# Designing a minibinder for a Haloferax halobacterial output domain

The target was a halobacterial output domain-containing protein from Haloferax.

Target sequence: MPAEKVPLSIAVVEAVADAQRLDPLNLPAPLTDAVDPDALDALFRNGTGHVSFDYCGNKVTAGADGSVEVTPLKEV

Starting minibinder: SLIVYKDKDGNRYFEYEKDGKIYYLAISLEKNGDIYRATFYRIKDDGSKEPPQTVDLPKEDLKNVPKLFSWIPSEIIDFL

Folding the sequences together gives this model.
């Protein structure tokens, strides 16, 4: 059975948590500080294109195709 | 409410108030076929720019940007 799609908001949180080697529950900020999770999910369902924003010290690019790219900002 | 200004080069920016603080919004639009790249800069009252938010969306989806980023006032849709 094709699995239920992971909402884009969840994919972002998991990708950022993986990049920081943290449990998603232990991230320093909730996703809603950077972007509305429900609106992000709606973008994934209904469109084409990409959105880029900073979240938890990373540049995150999320695409309507469900892709998430996380590029850590180099921190000292 | 949203107050619109133009700089001497004709670039528009928008002044608005949120939670008792004054913010400025600069918007850059670039059309590439049916996709618009819109970059939104929030500018603090000290003149510094926060990291931008960038979308690549069809024109009809630009109205959804204030839903994505709560700091962007919905009134800007009238100027896109």
């Amino acid at each position: 059975m094709p699995a239920e799609k992971v909402p884009l908001s969840i994919a972002v949180v998991e990708a950022v948590a993986d990049a920081q080697r943290l449990d998603p529950l232990n991230l320093p900020a909730p996703l809603t500080d950077a972007v509305d999770p429900d609106a992000l999910d709606a973008l994934f369902r209904n469109g084409t294109g990409h959105v880029s924003f900073d979240y938890c010290g990373n540049k995150v690019t999320a695409g309507a195709d469900g892709s998430v790219e996380v590029t850590p900002l180099k921190e000292v | 409410s949203l107050i619109v200004y133009k700089d001497k080069d004709g670039n528009r920016y928008f002044e608005y108030e949120k939670d008792g603080k004054i913010y400025y919004l600069a918007i850059s639009l670039e059309k590439n076929g049916d996709i618009y790249r819109a970059t939104f800069y929030r500018i603090k009252d000290d003149g510094s720019k926060e990291p931008p938010q960038t979308v690549d969306l069809p024109k009809e989806d630009l109205k959804n940007v204030p839903k994505l980023f709560s700091w962007i006032p919905s009134e800007i849709i009238d100027f896109l």

All structures and mutation effects described here came from computational prediction, not from measurement.

## K67I/L68G

After K67I/L68G, predicted affinity for the target was far lower, and the starting design remained the running best. In the binder's first helix, Lys67 had only grazed the target, while Leu68 had nestled against target Val35, Ala39 and Leu40 and formed a backbone hydrogen bond with Asp36.

The variant could not be placed on the target with confidence. Glycine removes that hydrophobic side chain and tends to destabilize helices, making it a plausible culprit, although the two mutations were not separated.

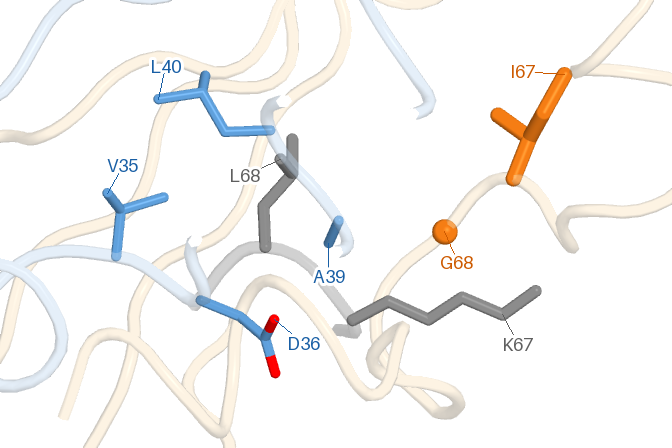
K67I/L68G laid onto the earlier design's pose, with old side chains in gray, new ones in orange and target Val35, Asp36, Ala39 and Leu40 in blue. Each close-up shows one of several predicted models, with close polar atoms joined by dashes; the text goes by what most predictions agree on, which may be fewer bonds.

## D61R/F69N

With D61R/F69N, interaction with the target was predicted to be strongly disfavoured, and the pair was dropped. The binder's helical Asp61 had made no consistent contact, but its loop residue Phe69 had rested on target Val35, Val51 and Phe53. Again, no reliable pose emerged. A small, polar asparagine seems a poor match for that hydrophobic patch, though the charge reversal at 61 may also have mattered.

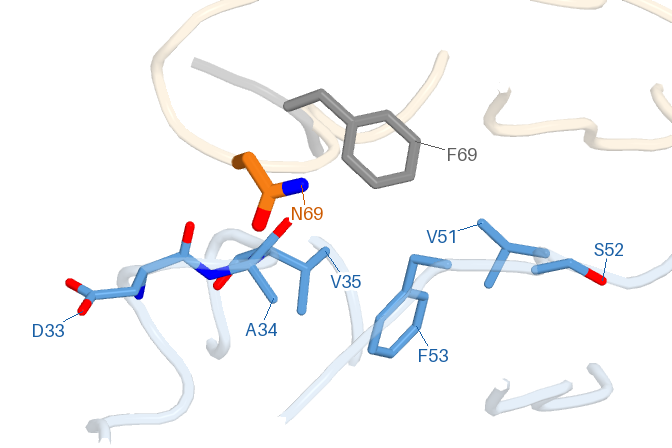
F69N laid onto the earlier design's pose, near target Ala34, Val35, Val51 and Phe53.

## F69Y

The modelled interface of F69Y was worse than that of the running best, so phenylalanine stayed. The binder's Tyr69 still lay against target Val35 and Phe53 and added a hydrogen bond to the backbone of Ser52, but it lost Val51. Elsewhere, binder Asn64 picked up target Leu43, and binder Leu68 picked up Val51. These gains did not compensate, perhaps because fitting a hydroxyl into the patch displaced the ring.

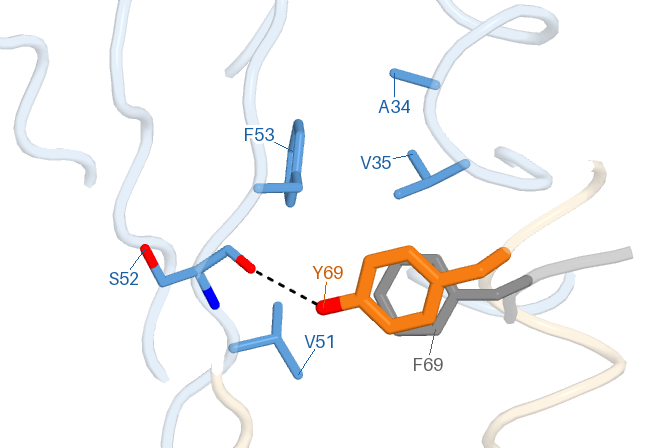
F69Y with target Val35, Val51, Ser52 and Phe53.

## T54I

Benchmarked against the running best, T54I ranked about equally for predicted binding and was not kept. Position 54 lies in the binder's fifth strand, where threonine and isoleucine both formed a backbone hydrogen bond with target Ser52. That bond does not involve the side chain, which probably explains why one strand-friendly residue could stand in for another.

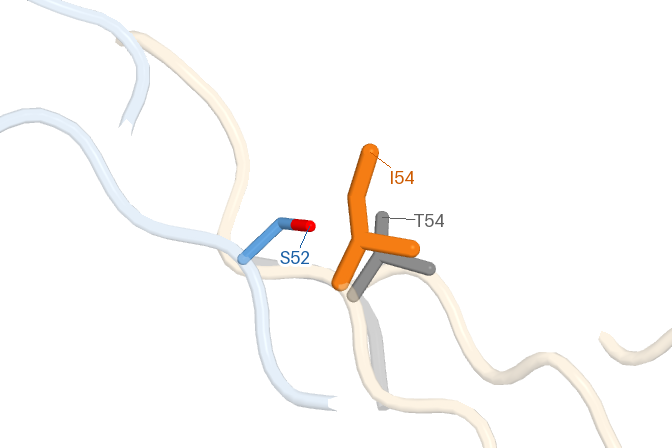
T54I beside target Ser52.

## P58V

When the binder took on P58V, its predicted engagement with the target was impaired, and the mutation was discarded. Pro58, further along the same binder strand, had brushed target Thr48, while valine brushed Asn46 instead. Such faint contacts do not explain the loss. Proline's rigid ring may have helped hold the local backbone in shape.

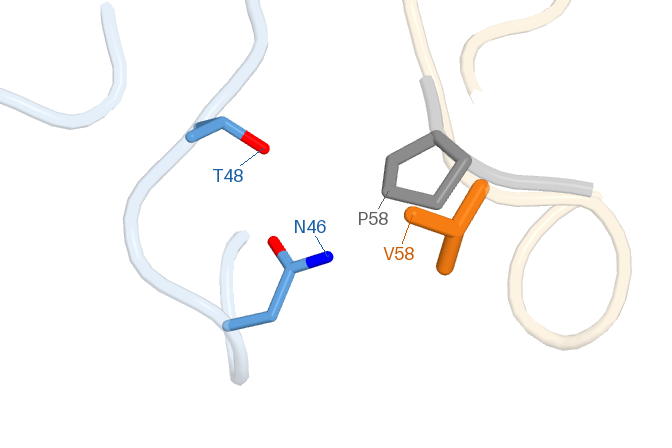
P58V near target Asn46 and Thr48.

## L68M

After L68M, computed affinity was lower, and the running best stood. The binder's Met68 kept target Val35, Ala39 and the backbone bond to Asp36, and it reached Leu43 and Val51 while giving up Leu40. A longer reach did not mean a better fit: compact, branched leucine may fill this hydrophobic site more snugly than flexible methionine.

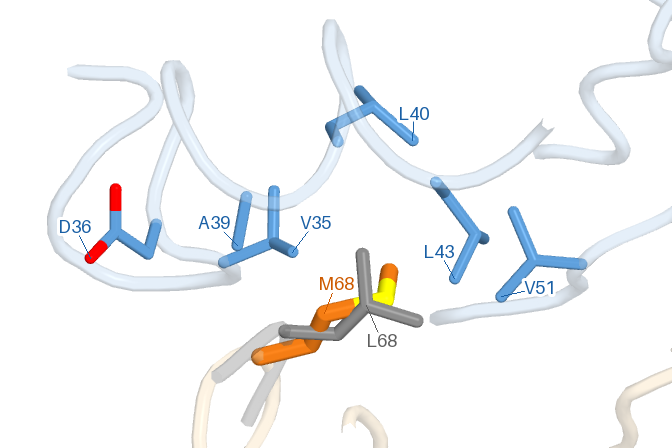
L68M among target Val35, Ala39, Leu40, Leu43 and Val51.

## V55M

With V55M, the modelled interaction was disfavoured, so valine was retained. Both side chains leaned from the binder's fifth strand onto target Val51, leaving no change in partners to account for the result. Valine branches close to the backbone and suits strands well, so methionine may have added flexibility for no return.

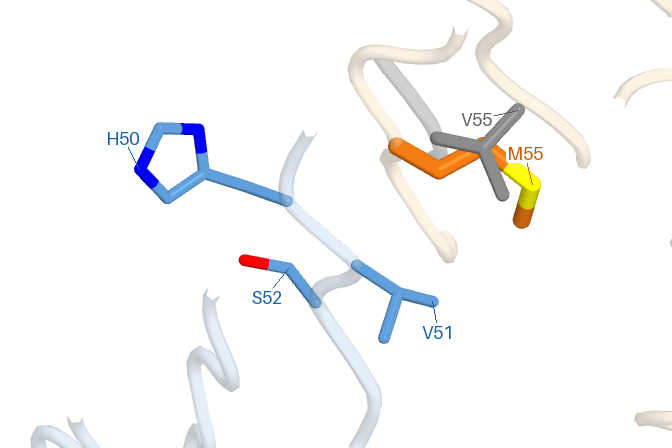
V55M beside target His50, Val51 and Ser52.

## Q53I/L68Q

The predicted interface of Q53I/L68Q was worse than that of the running best, and the pair was set aside. In the binder's fifth strand, Ile53 lay on target Phe53, as glutamine had. The binder's Gln68 retained leucine's contacts with target Val35, Ala39, Leu40 and Asp36. Placing a polar amide among hydrophobic side chains could be costly, but this variant alone could not assign the loss to either mutation.

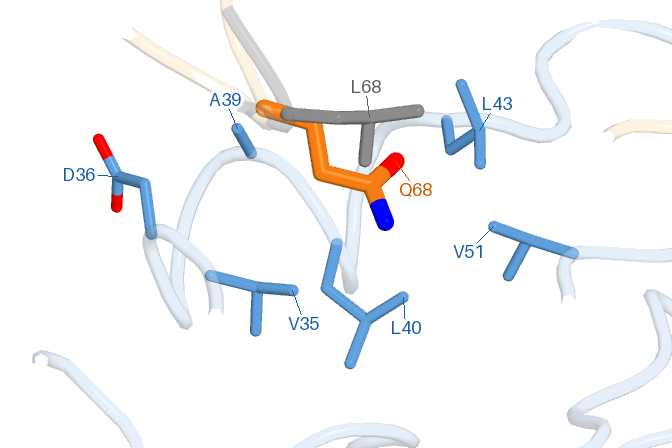
L68Q among target Val35, Asp36, Ala39 and Leu40.

## Q53M

Set against the running best, Q53M ranked about equally for predicted binding and was not carried forward. The binder's Met53 rested on target Phe53, just as glutamine had. Both side chains are long and flexible, and removing the polar amide was apparently not enough to matter.

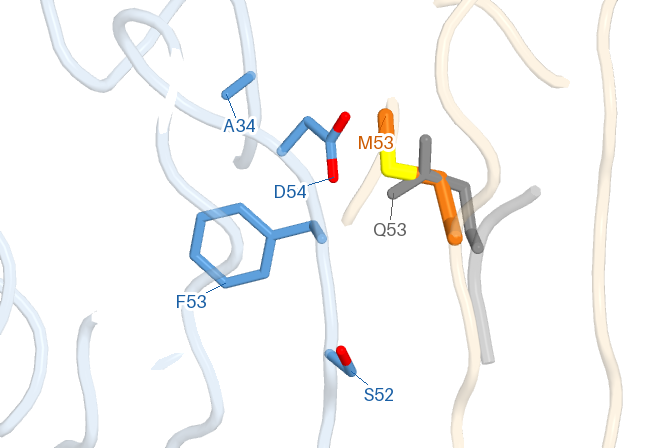
Q53M near target Ala34, Ser52, Phe53 and Asp54.

## K6E/Q53K

When the binder took on K6E/Q53K, its predicted engagement was essentially preserved, and the running best did not change. Position 6, in the binder's first strand, had no lasting target contact with either charge. The binder's Lys53 still lay against target Phe53, plausibly using its hydrocarbon stem much as glutamine and methionine had.

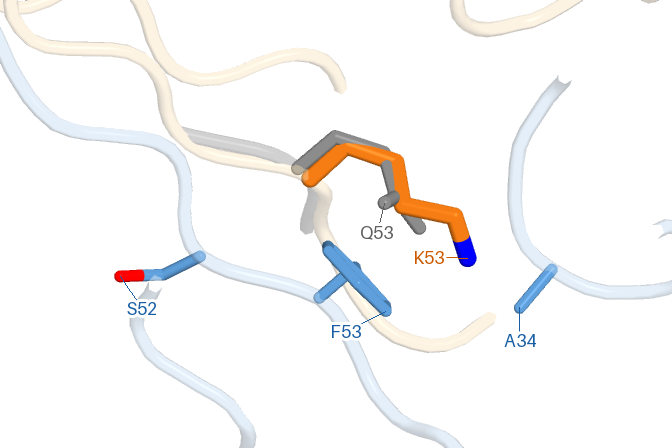
Q53K near target Ala34, Ser52 and Phe53.

## Q53I

After Q53I alone, predicted affinity was higher, and this variant became the running best. The binder's Ile53 kept the contact with target Phe53, and binder Phe69 gained one with target Ala34. Isoleucine is hydrophobic, branched and well suited to a strand, so it may have offered the aromatic ring a firmer surface than the flexible side chains did. The result also pointed to L68Q as the liability in the earlier Q53I/L68Q pair.

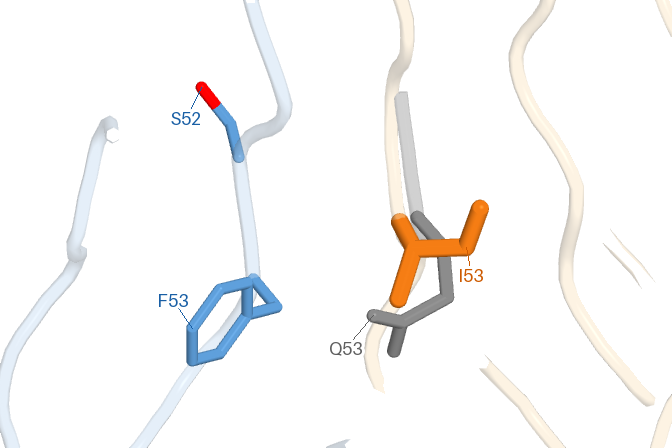
Q53I beside target Ser52 and Phe53.

## I53H

With I53H, interaction with the target was predicted to be strongly disfavoured relative to the new running best, so isoleucine stayed. The binder's His53 still met target Phe53, but binder Phe69 lost its contact with target Ala34. Polarity alone seems an incomplete explanation, since lysine and glutamine had fared much like methionine. Histidine's flat, rigid ring may have been the wrong shape for the space.

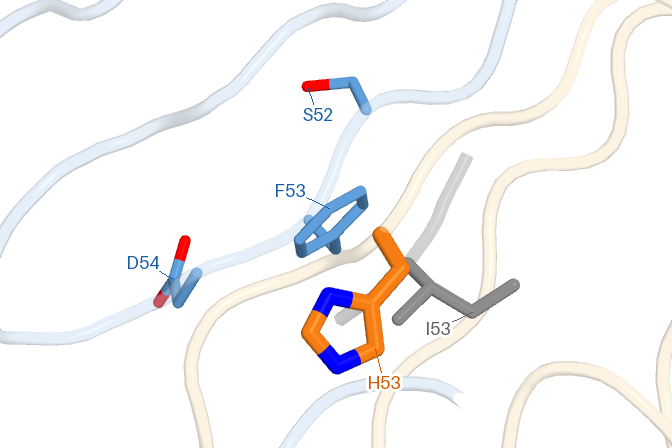
I53H beside target Ser52, Phe53 and Asp54.

## D9N

The computed interface of D9N was about as good as that of the running best, and the mutation was not adopted. Neither aspartate nor asparagine in this binder loop made a persistent target contact, consistent with the charge there mattering little.

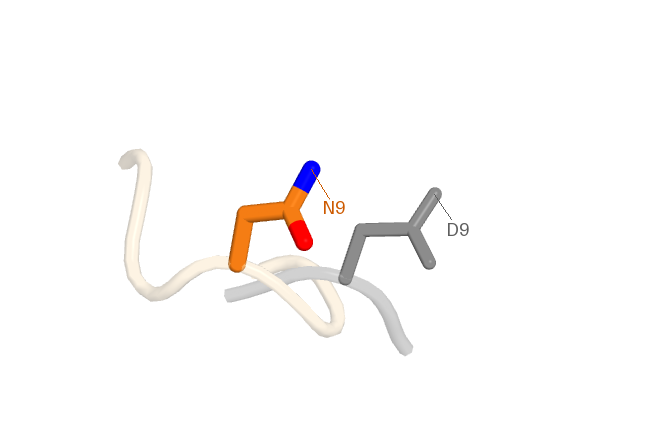
D9N, with no target residue close enough to be drawn.

## S48T

Compared with the running best, S48T ranked about equally for predicted binding and was also left out. It added only a methyl group to a binder loop that, at this position, had no stable contact with the target before or after.

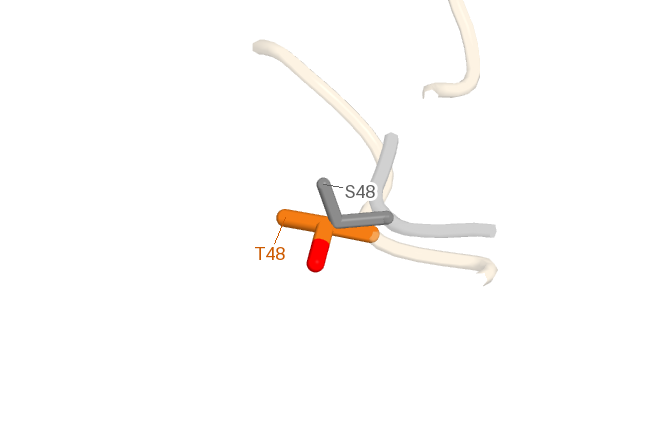
S48T, with no target residue near enough to show.

## Y5R/D61N

When the binder took on Y5R/D61N, its predicted engagement was enhanced, and both mutations entered the running best. Position 5, in the binder's first strand, had no regular target contact as tyrosine or arginine. In the binder's helix, Asp61 had by now been skimming target Asn46, whereas Asn61 lightly touched Leu43.

A neutral amide may sit more comfortably beside leucine than a carboxylate would. Both mutations also made the binder more positive, which could suit this acidic target. Neither was tested alone, so the gain belonged to the pair.

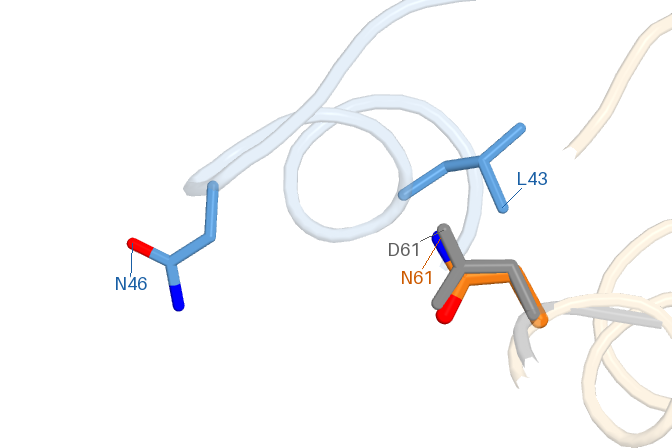
D61N near target Leu43 and Asn46.

## D56H

After D56H, predicted affinity was about the same, and aspartate was retained. In the binder's fifth strand, His56 kept the backbone hydrogen bond to target His50 and added both packing and another hydrogen bond with that residue. The extra contacts brought no clear benefit, suggesting that, as at position 54, the backbone pairing mattered most.

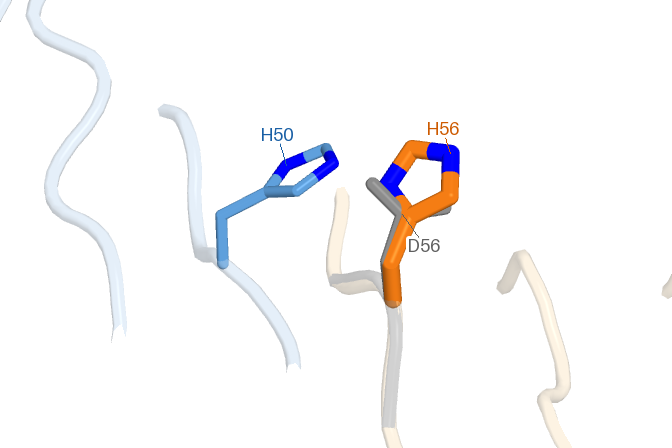
D56H beside target His50.

## K67L

With K67L, interaction with the target was predicted to be favoured, and the variant became the running best. The binder's Leu67 made only glancing contact with target Asp36 and Ala39, just as lysine had, so the contacts do not explain the gain. Leucine favours helices and may have steadied the segment leading into binder Leu68 and Phe69.

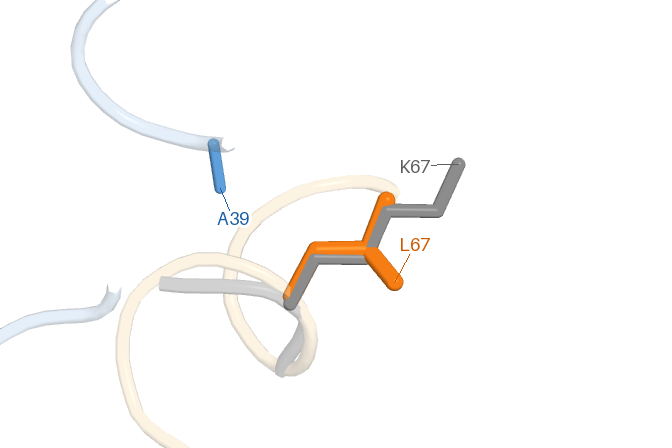
K67L near target Ala39.

## The final design

The best design overall carried Y5R/Q53I/D61N/K67L. It ranked far above the starting design for predicted binding, and its interface was modelled with confidence.

Final minibinder: SLIVRKDKDGNRYFEYEKDGKIYYLAISLEKNGDIYRATFYRIKDDGSKEPPITVDLPKENLKNVPLLFSWIPSEIIDFL

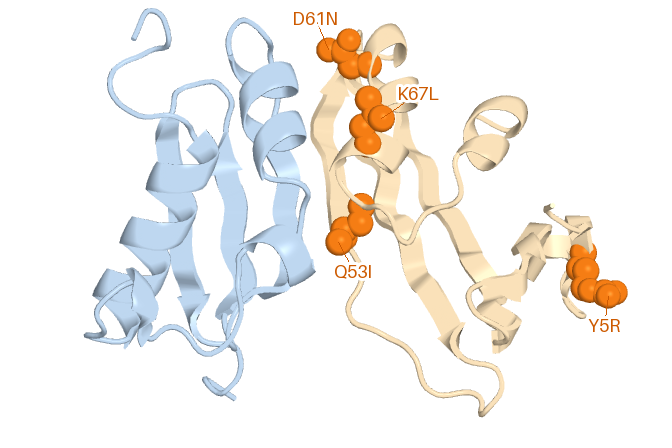
The final complex, with the target in pale blue, the binder in pale orange and side chains that differ from the start as orange spheres.

## What this target wants from a binder

The predictions favoured a binder that pairs a strand with the target's strand and covers the hydrophobic surface beside it. Binder Thr54 and Asp56 supplied backbone hydrogen bonds to target Ser52 and His50, and each tolerated the substitution tried. The neighbouring side chains did best when branched and hydrophobic: Ile53 on target Phe53 and Val55 on target Val51. Binder Leu57 covered target Leu43 and Phe44, and binder Pro51 met target Asp54, though neither was varied.

The other anchor was binder Leu68 and Phe69. The models preferred leucine against target Val35, Ala39, Leu40 and Leu43, with its backbone bonded to Asp36, and an unmodified phenyl ring against target Ala34, Val35, Val51 and Phe53. At the margins, they favoured binder Pro58, Leu67 and the Arg5/Asn61 combination, with Asn61 and Asn64 resting on target Leu43.

The predictions argued against histidine at binder position 53, methionine at 55 or 68, valine at 58, glutamine at 68 and tyrosine at 69. They argued strongly against the pairs that put glycine at 68 or asparagine at 69. An added hydrogen bond or a longer side chain was no guarantee of improvement, and the models generally preferred a close hydrophobic fit.